# Side-chain substitutions in a minibinder for an Htaa domain

The target is an Htaa domain-containing protein from Salinibacterium hongtaonis.

Target sequence: MSETIASTGESPSIGTGLAWGVKDSFLRYITTMPGGSATTSGDATTTRDGSFYFATADQSGFDTTALTGTIKFSGRINFVGHFGALSVSLVDPWLILDSEGGSLSVEWGTGPESRSEIVRVIPDAPVAAGSVLAWRAAETFLSPLAVAQFNSVYRAGEPFAPLAIRVLR

Starting binder sequence: NKKELYDKLKKYLDIVKKKIIDALKKNKDSKKTITFTGNGKYIDEDDDGDWTEKNGTYTYSSTFDLDVLLDPFKFLKKLLEKLEQ

Structure prediction before any mutation:
């Protein structure tokens, strides 16, 4: 088996970050309506399968042995529909894991004080993958604090897309 | 200008509802696949789970139950209710 060799001219490997589909039915609604869009900016990028990637901004507050602490990600998704009448921004997700589970918070686009929890997180067991510790599909459930941000279409506890999380070991 | 926005969205709701009903009449099976095309920067994942940044044209397909087309009503209806406040 030949080793994959990164060559000049290929994009660099990205070892860490957060990949998240948010909510399939919300993305379906936004992307299929006339005038709807989902765009990324800053350190956020679309994945090949239509999810969103956020770059790691700071994992210094995370203990990779205890699997507790805070991992900060950066980047922005803007969802727009109905000619601007529907607008939702998700900015700079922060993941907090502890012994009882997890929490993902975002800024909602009106500045740093808009930060609040978007989903509760129930992490699966992570696996080591070279220099990286990875959760492939941490389940998420809509936080009661985020219900109004989605115009109360989803109830608290509604399953949202799982998180794929990779951190440096 | 809230009234004008409200009237525009309400009219759009009626149009979307008709389109969904027409689509359901034409499709007997409960599933539909839509292929999306993107262009520009994107993240790809290899078999080892490593992420790489790439640039170019990519496609992905999403398969969903046809009744998911009713989700636009939920969001639009809630938005109209918000504008009535």
């Amino acid at each position: 088996m030949s080793e994959t060799i990164a060559s000049t001219g290929e994009s660099p490997s990205i070892g860490t970050g957060l990949a998240w589909g948010v909510k399939d039915s919300f993305l379906r609604y936004i992307t299929t309506m006339p005038g709807g869009s989902a765009t990324t900016s800053g350190d956020a990028t679309t994945t090949r399968d239509g999810s969103f990637y956020f770059a790691t901004a700071d994992q210094s507050g995370f203990d990779t042995t205890a699997l507790t602490g805070t991992i900060k990600f950066s980047g922005r998704i803007n969802f727009v529909g109905h000619f601007g009448a529907l607008s939702v921004s998700l900015v700079d997700p922060w993941l907090i894991l502890d012994s009882e589970g997890g929490s993902l918070s975002v800024e909602w686009g009106t500045g740093p004080e808009s930060r609040s929890e978007i989903v509760r997180v129930i992490p699966d067991a992570p696996v080591a993958a070279g220099s990286v510790l990875a959760w492939r599909a941490a389940e998420t459930f809509l936080s009661p604090l985020a219900v109004a941000q989605f115009n109360s279409v989803y109830r608290a506890g509604e399953p949202f897309a799982p998180l794929a999380i990779r951190v440096l070991r | 200008n809230k009234k004008e926005l409200y009237d525009k969205l309400k009219k759009y709701l009626d149009i979307v509802k008709k389109k969904i009903i027409d689509a359901l009449k034409k499709n007997k099976d409960s599933k539909k696949t839509i292929t999306f095309t993107g262009n520009g920067k994107y993240i790809d994942e290899d078999d080892d789970g490593d992420w790489t940044e790439k640039n170019g044209t990519y496609t992905y397909s999403s398969t969903f139950d046809l009744d998911v087309l009713l989700d636009p009503f939920k969001f639009l209806k809630k938005l109209l209710e918000k504008l009535e406040q």

Every structure and effect described here is a model's prediction, unverified by experiment.

## Step 1: Y42→D

The modeled complex suggests that Y42→D greatly loosens binding relative to the parent, the best design so far. Y42, in the binder's first strand, lies against target R48; with aspartate, no reliable pose emerges. Although the charges are complementary, a short carboxylate apparently cannot replace the ring's broad surface.

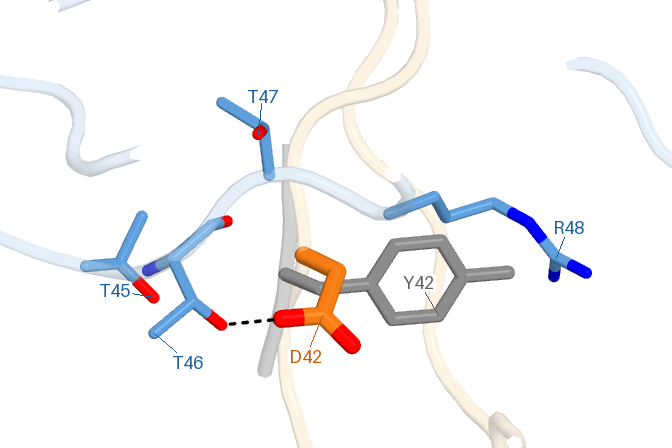
Y42→D beside target T45, T46, T47 and R48, with the old side chain gray, the new one orange and target residues blue. Dashes in these pictures mark polar contacts in a single prediction; the description keeps to bonds found in a majority of the models.

## Step 2: Y12→E + T59→S

With Y12→E + T59→S in place, predicted binding rises. In the first helix, Y12 rests on target P34 and H82, whereas E12 hydrogen-bonds to H82. Binder position 59 only grazes target R48 either way, so the new bond is the likelier, though unisolated, cause. This variant becomes the parent.

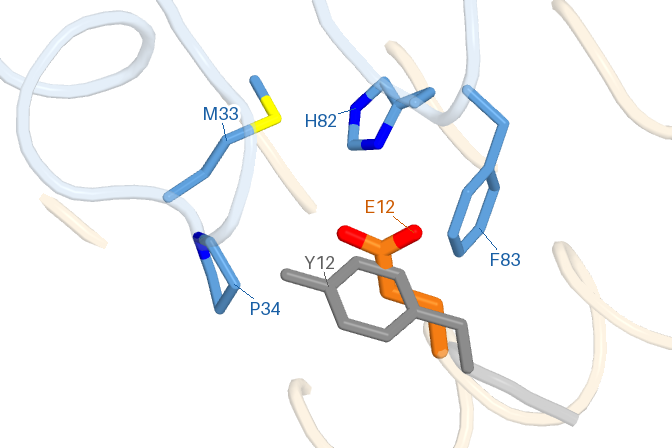
Y12→E near target M33, P34, H82 and F83.

## Step 3: W51→F + L79→F

Following W51→F + L79→F, the binder is expected to bind far less tightly. In the second strand, F51 still covers the tryptophan's site around target A19, Y53 and R166, but loses its backbone hydrogen bond to target I14. In the second helix, F79 leaves target H82 for L86. Either could be responsible, and both are dropped.

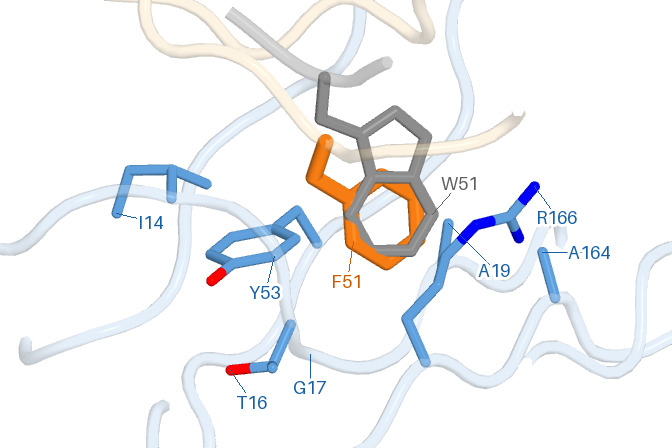
W51→F among target I14, T16, A19, Y53 and R166.

## Step 4: D44→A + F75→M + L76→F

When D44→A + F75→M + L76→F modifies the binder, computed affinity falls. Alanine cannot keep the salt bridge from binder D44 to target R48. In the second helix, M75 gives up target Y29 and Y154, while F76 still meets target H82. The lost charge pair is a plausible but unproven cause, and the parent stands.

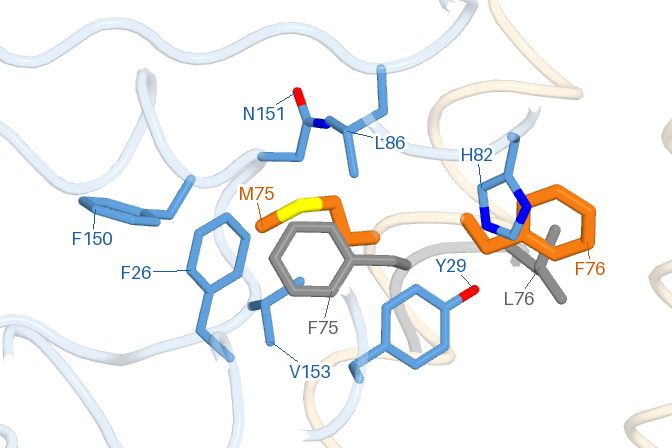
F75→M and L76→F near target F26, Y29, H82 and V153.

## Step 5: D71→V

Should the binder carry D71→V, its affinity is predicted to rise. D71, in the second helix, hydrogen-bonds to target S25, Y154 and the F26 backbone; valine simply sits against target Y29. Those bonds may not repay the cost of stripping water from a short, charged side chain. V71 is carried forward.

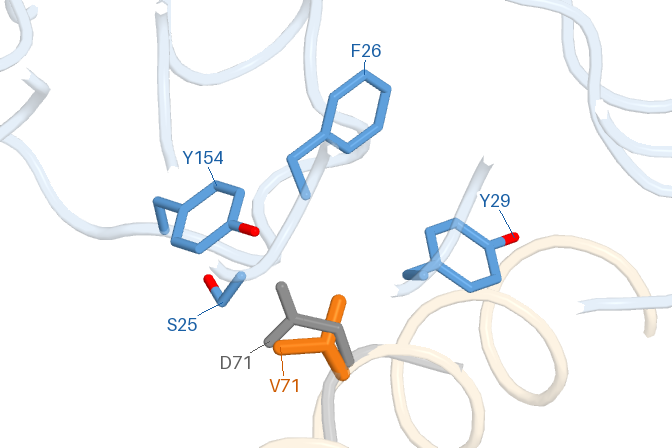
D71→V beside target S25, F26, Y29 and Y154.

## Step 6: Y60→R + K78→T

The Y60→R + K78→T variant probably binds much less strongly. In the second strand, Y60 covers target D49 and G50; arginine leaves D49 and forms a salt bridge with target D24. Binder T78 adds a hydrogen bond to target N151. These polar gains may not offset the missing ring, and neither substitution is kept.

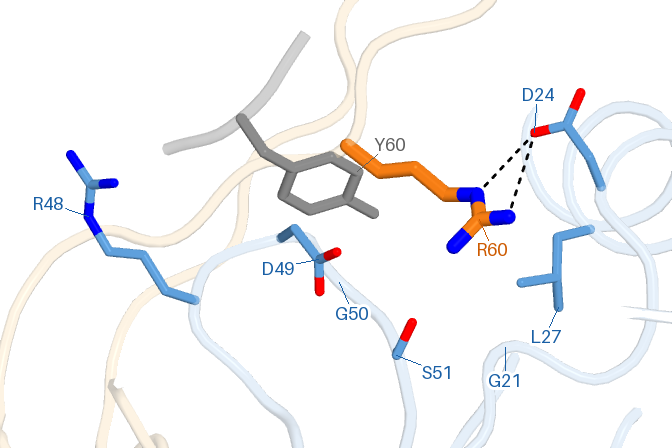
Y60→R near target D24, L27, D49 and G50.

## Step 7: I43→L + S62→M + V68→L

The model suggests that I43→L + S62→M + V68→L sharply weakens binding. Binder L43 preserves the backbone pairing with target T46 and R48 but trades target T45 for I14. The larger binder residues M62 and L68 both press on target R28. Crowding, or losing a strand-favoring β-branched residue, could explain the result. The parent stands.

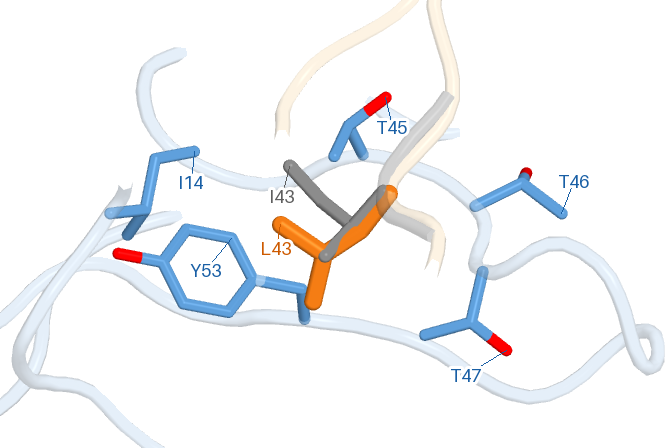
I43→L among target I14, T45, T46, T47 and Y53.

## Step 8: W51→M + L79→N

With W51→M + L79→N, predicted binding falls steeply, and no dependable pose remains. Flexible methionine replaces the broad ring spanning target T16 to A19, while polar asparagine replaces a leucine that skims target H82 and A85. Both sacrifice nonpolar surface, and both are discarded.

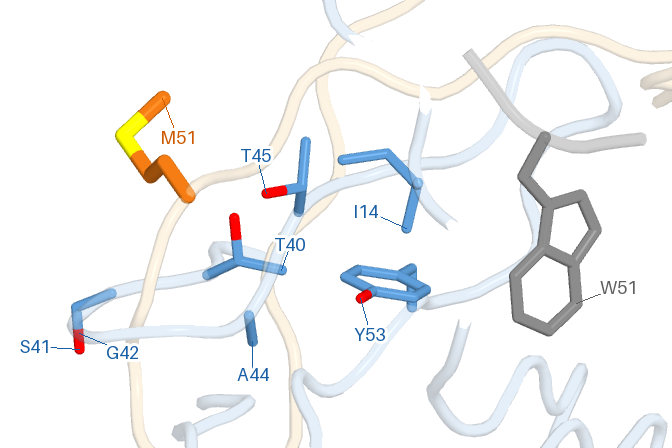
W51→M laid onto the parent's pose, near target I14, T45 and Y53.

## Step 9: L9→S + F75→D

After L9→S + F75→D, the binder is expected to hold the target far more weakly. Binder F75 fills a largely hydrophobic pocket lined by target F26, Y29, L86, F150 and V153. Aspartate finds no lasting contact there, and the pose shifts. Binder S9 still reaches target H82, so the vacated pocket is the stronger suspect. The parent stands.

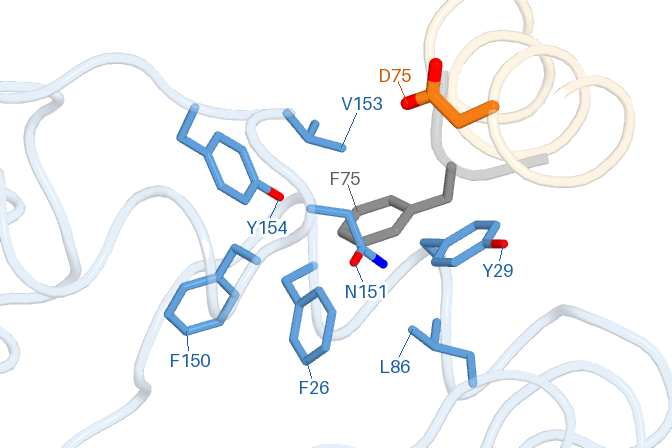
F75→D beside target F26, Y29, L86, F150 and V153.

## Step 10: G38→K + P72→E

Once the binder is modified by G38→K + P72→E, its computed affinity rises. Binder position 38 makes no steady target contact either way. E72 keeps the proline's contact with target Y29 and exchanges target M33 for H82. Replacing a helix proline and a strand glycine may also steady the fold. Both pass into the parent.

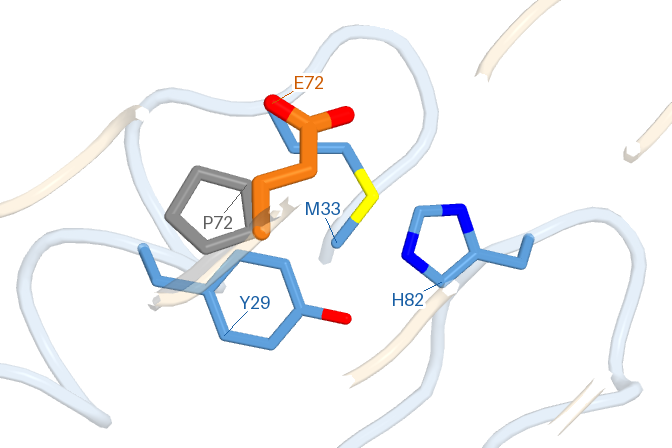
P72→E near target Y29, M33 and H82.

## Step 11: Y42→Q + S62→D + L76→Q

If the binder carries Y42→Q + S62→D + L76→Q, its predicted affinity drops sharply. Binder Q42 still touches target R48, Q76 still touches target H82, and D62 meets target R28 without a salt bridge. The contacts explain little, though losing the Y42 ring echoes step 1. None is retained.

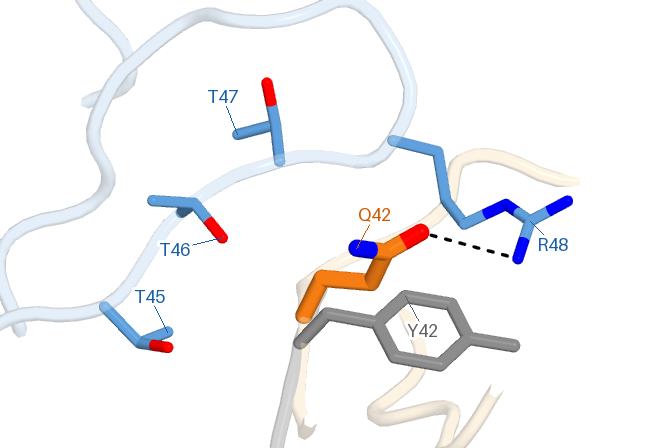
Y42→Q beside target T45, T46, T47 and R48.

## Step 12: K54→L + E72→R

The K54→L + E72→R variant probably binds about as strongly as the parent. Leucine removes a second-strand positive charge near target R48. Binder R72 stays on target Y29 but turns from H82 to M33. Charge seems to matter little at either position, unless the effects cancel. The parent is unchanged.

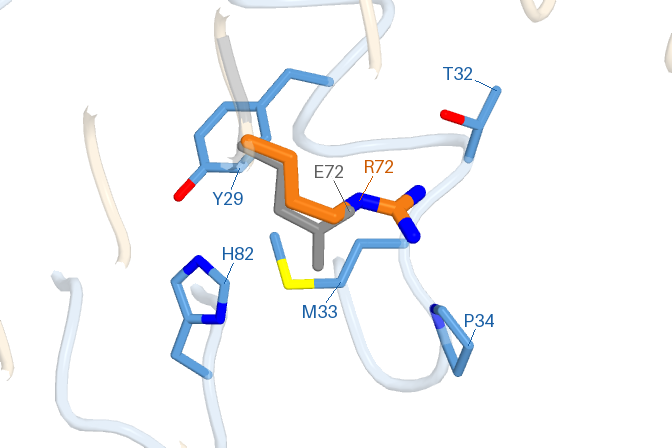
E72→R near target Y29, M33 and H82.

## Step 13: I34→S + F75→M

The modeled complex suggests that I34→S + F75→M leaves binding essentially unchanged. In the first strand, S34 loses contact with target T32. Binder M75 reaches less of the pocket than phenylalanine but retains target Y29, L86 and V153, so a flexible nonpolar chain appears adequate. Neither is adopted.

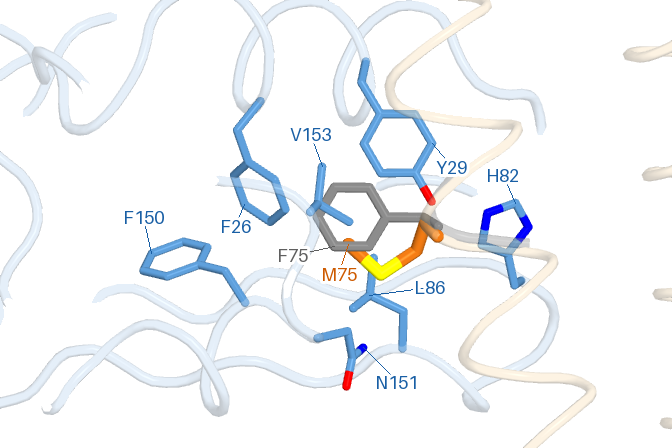
F75→M among target F26, Y29, L86, F150 and V153.

## Step 14: W51→F + V71→E + F75→H

With W51→F + V71→E + F75→H in place, predicted binding stays about level, and the parent stands. Binder F51 covers the tryptophan's site, its backbone now bonding to target G15. Binder E71 hydrogen-bonds to target S25 and Y154, perhaps at less cost than the shorter aspartate, and H75 also bonds to Y154. This tolerance of F51 casts suspicion on L79→F in step 3.

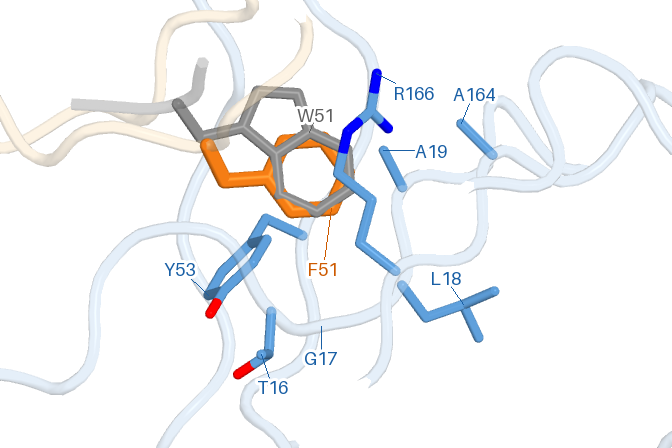
W51→F among target T16, G17, A19, Y53 and R166.

## Step 15: K54→E + L76→E

Following K54→E + L76→E, the binder is expected to bind less tightly. Binder E54 removes the like charge near target R48 but forms no salt bridge. Binder E76 remains against target H82, while E72 loses that contact. Both substitutions are dropped.

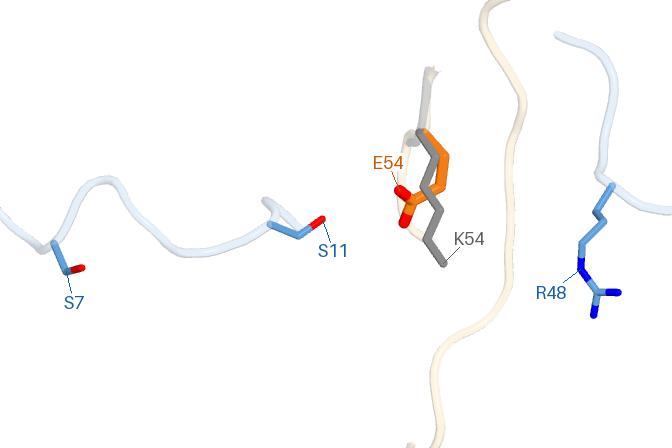
K54→E near target S7, S11 and R48.

## Step 16: L76→E

When L76→E alone modifies the binder, computed affinity falls, so this substitution could account for step 15. Glutamate still touches target H82, but binder L5 and L9 lose target F83. Leucine probably supports the packing of both helices against this loop better than a charged side chain does. L76 stays.

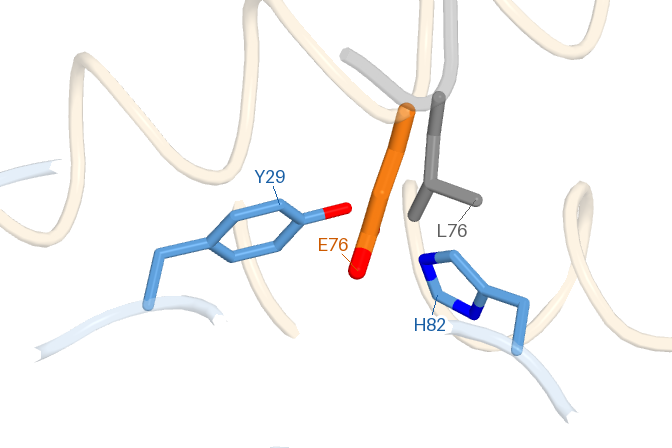
L76→E beside target Y29 and H82.

## Step 17: F64→R + D67→E + F75→M

Should the binder carry F64→R + D67→E + F75→M, its affinity is predicted to rise. Binder F64 merely rests on target T32; arginine hydrogen-bonds to it and reaches target M33. Binder D67 barely meets target R28, whereas the longer glutamate forms a salt bridge. M75 sits as in step 13, so the polar additions are the likelier contributors. All three are kept.

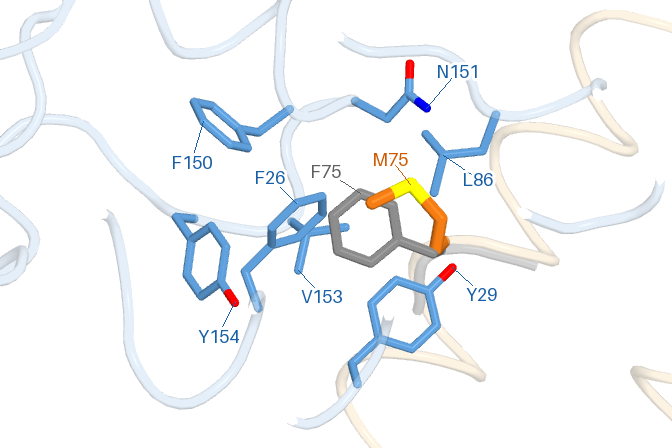
F75→M among target Y29, L86, N151 and V153.

## The resulting design

The best design comes from step 17 and is predicted to bind far more strongly than the start, with a confidently modeled interface. It carries Y12→E + G38→K + T59→S + F64→R + D67→E + D71→V + P72→E + F75→M.

Final sequence: NKKELYDKLKKELDIVKKKIIDALKKNKDSKKTITFTKNGKYIDEDDDGDWTEKNGTYSYSSTRDLEVLLVEFKMLKKLLEKLEQ

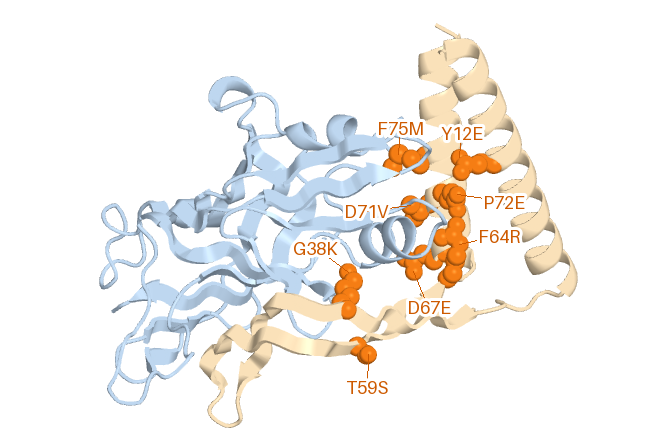
The final complex, with the target pale blue, the binder pale orange and side chains that differ from the start as orange spheres.

## What the target wants

Along the binder's strands, the predictions favor I43 pairing with the backbone of target T46 and R48, with Y42 and D44 engaging R48. They favor aromatic rings at binder position 51, over target A19 and Y53, and position 60, over target G50.

In the binder's second helix, they favor valine over aspartate at 71, an uncharged pocket filler such as methionine or phenylalanine at 75, and leucines at 76 and 79 by target H82. Around this core, the favored polar partners are binder E12 for target H82, R64 for target T32 and E67 for target R28, although none was tested alone.

The clearest substitutions to avoid are Y42→D and L76→E, with F75→D strongly suspect. In these models, an added hydrogen bond or salt bridge is no guarantee of tighter binding, particularly when it costs nonpolar packing.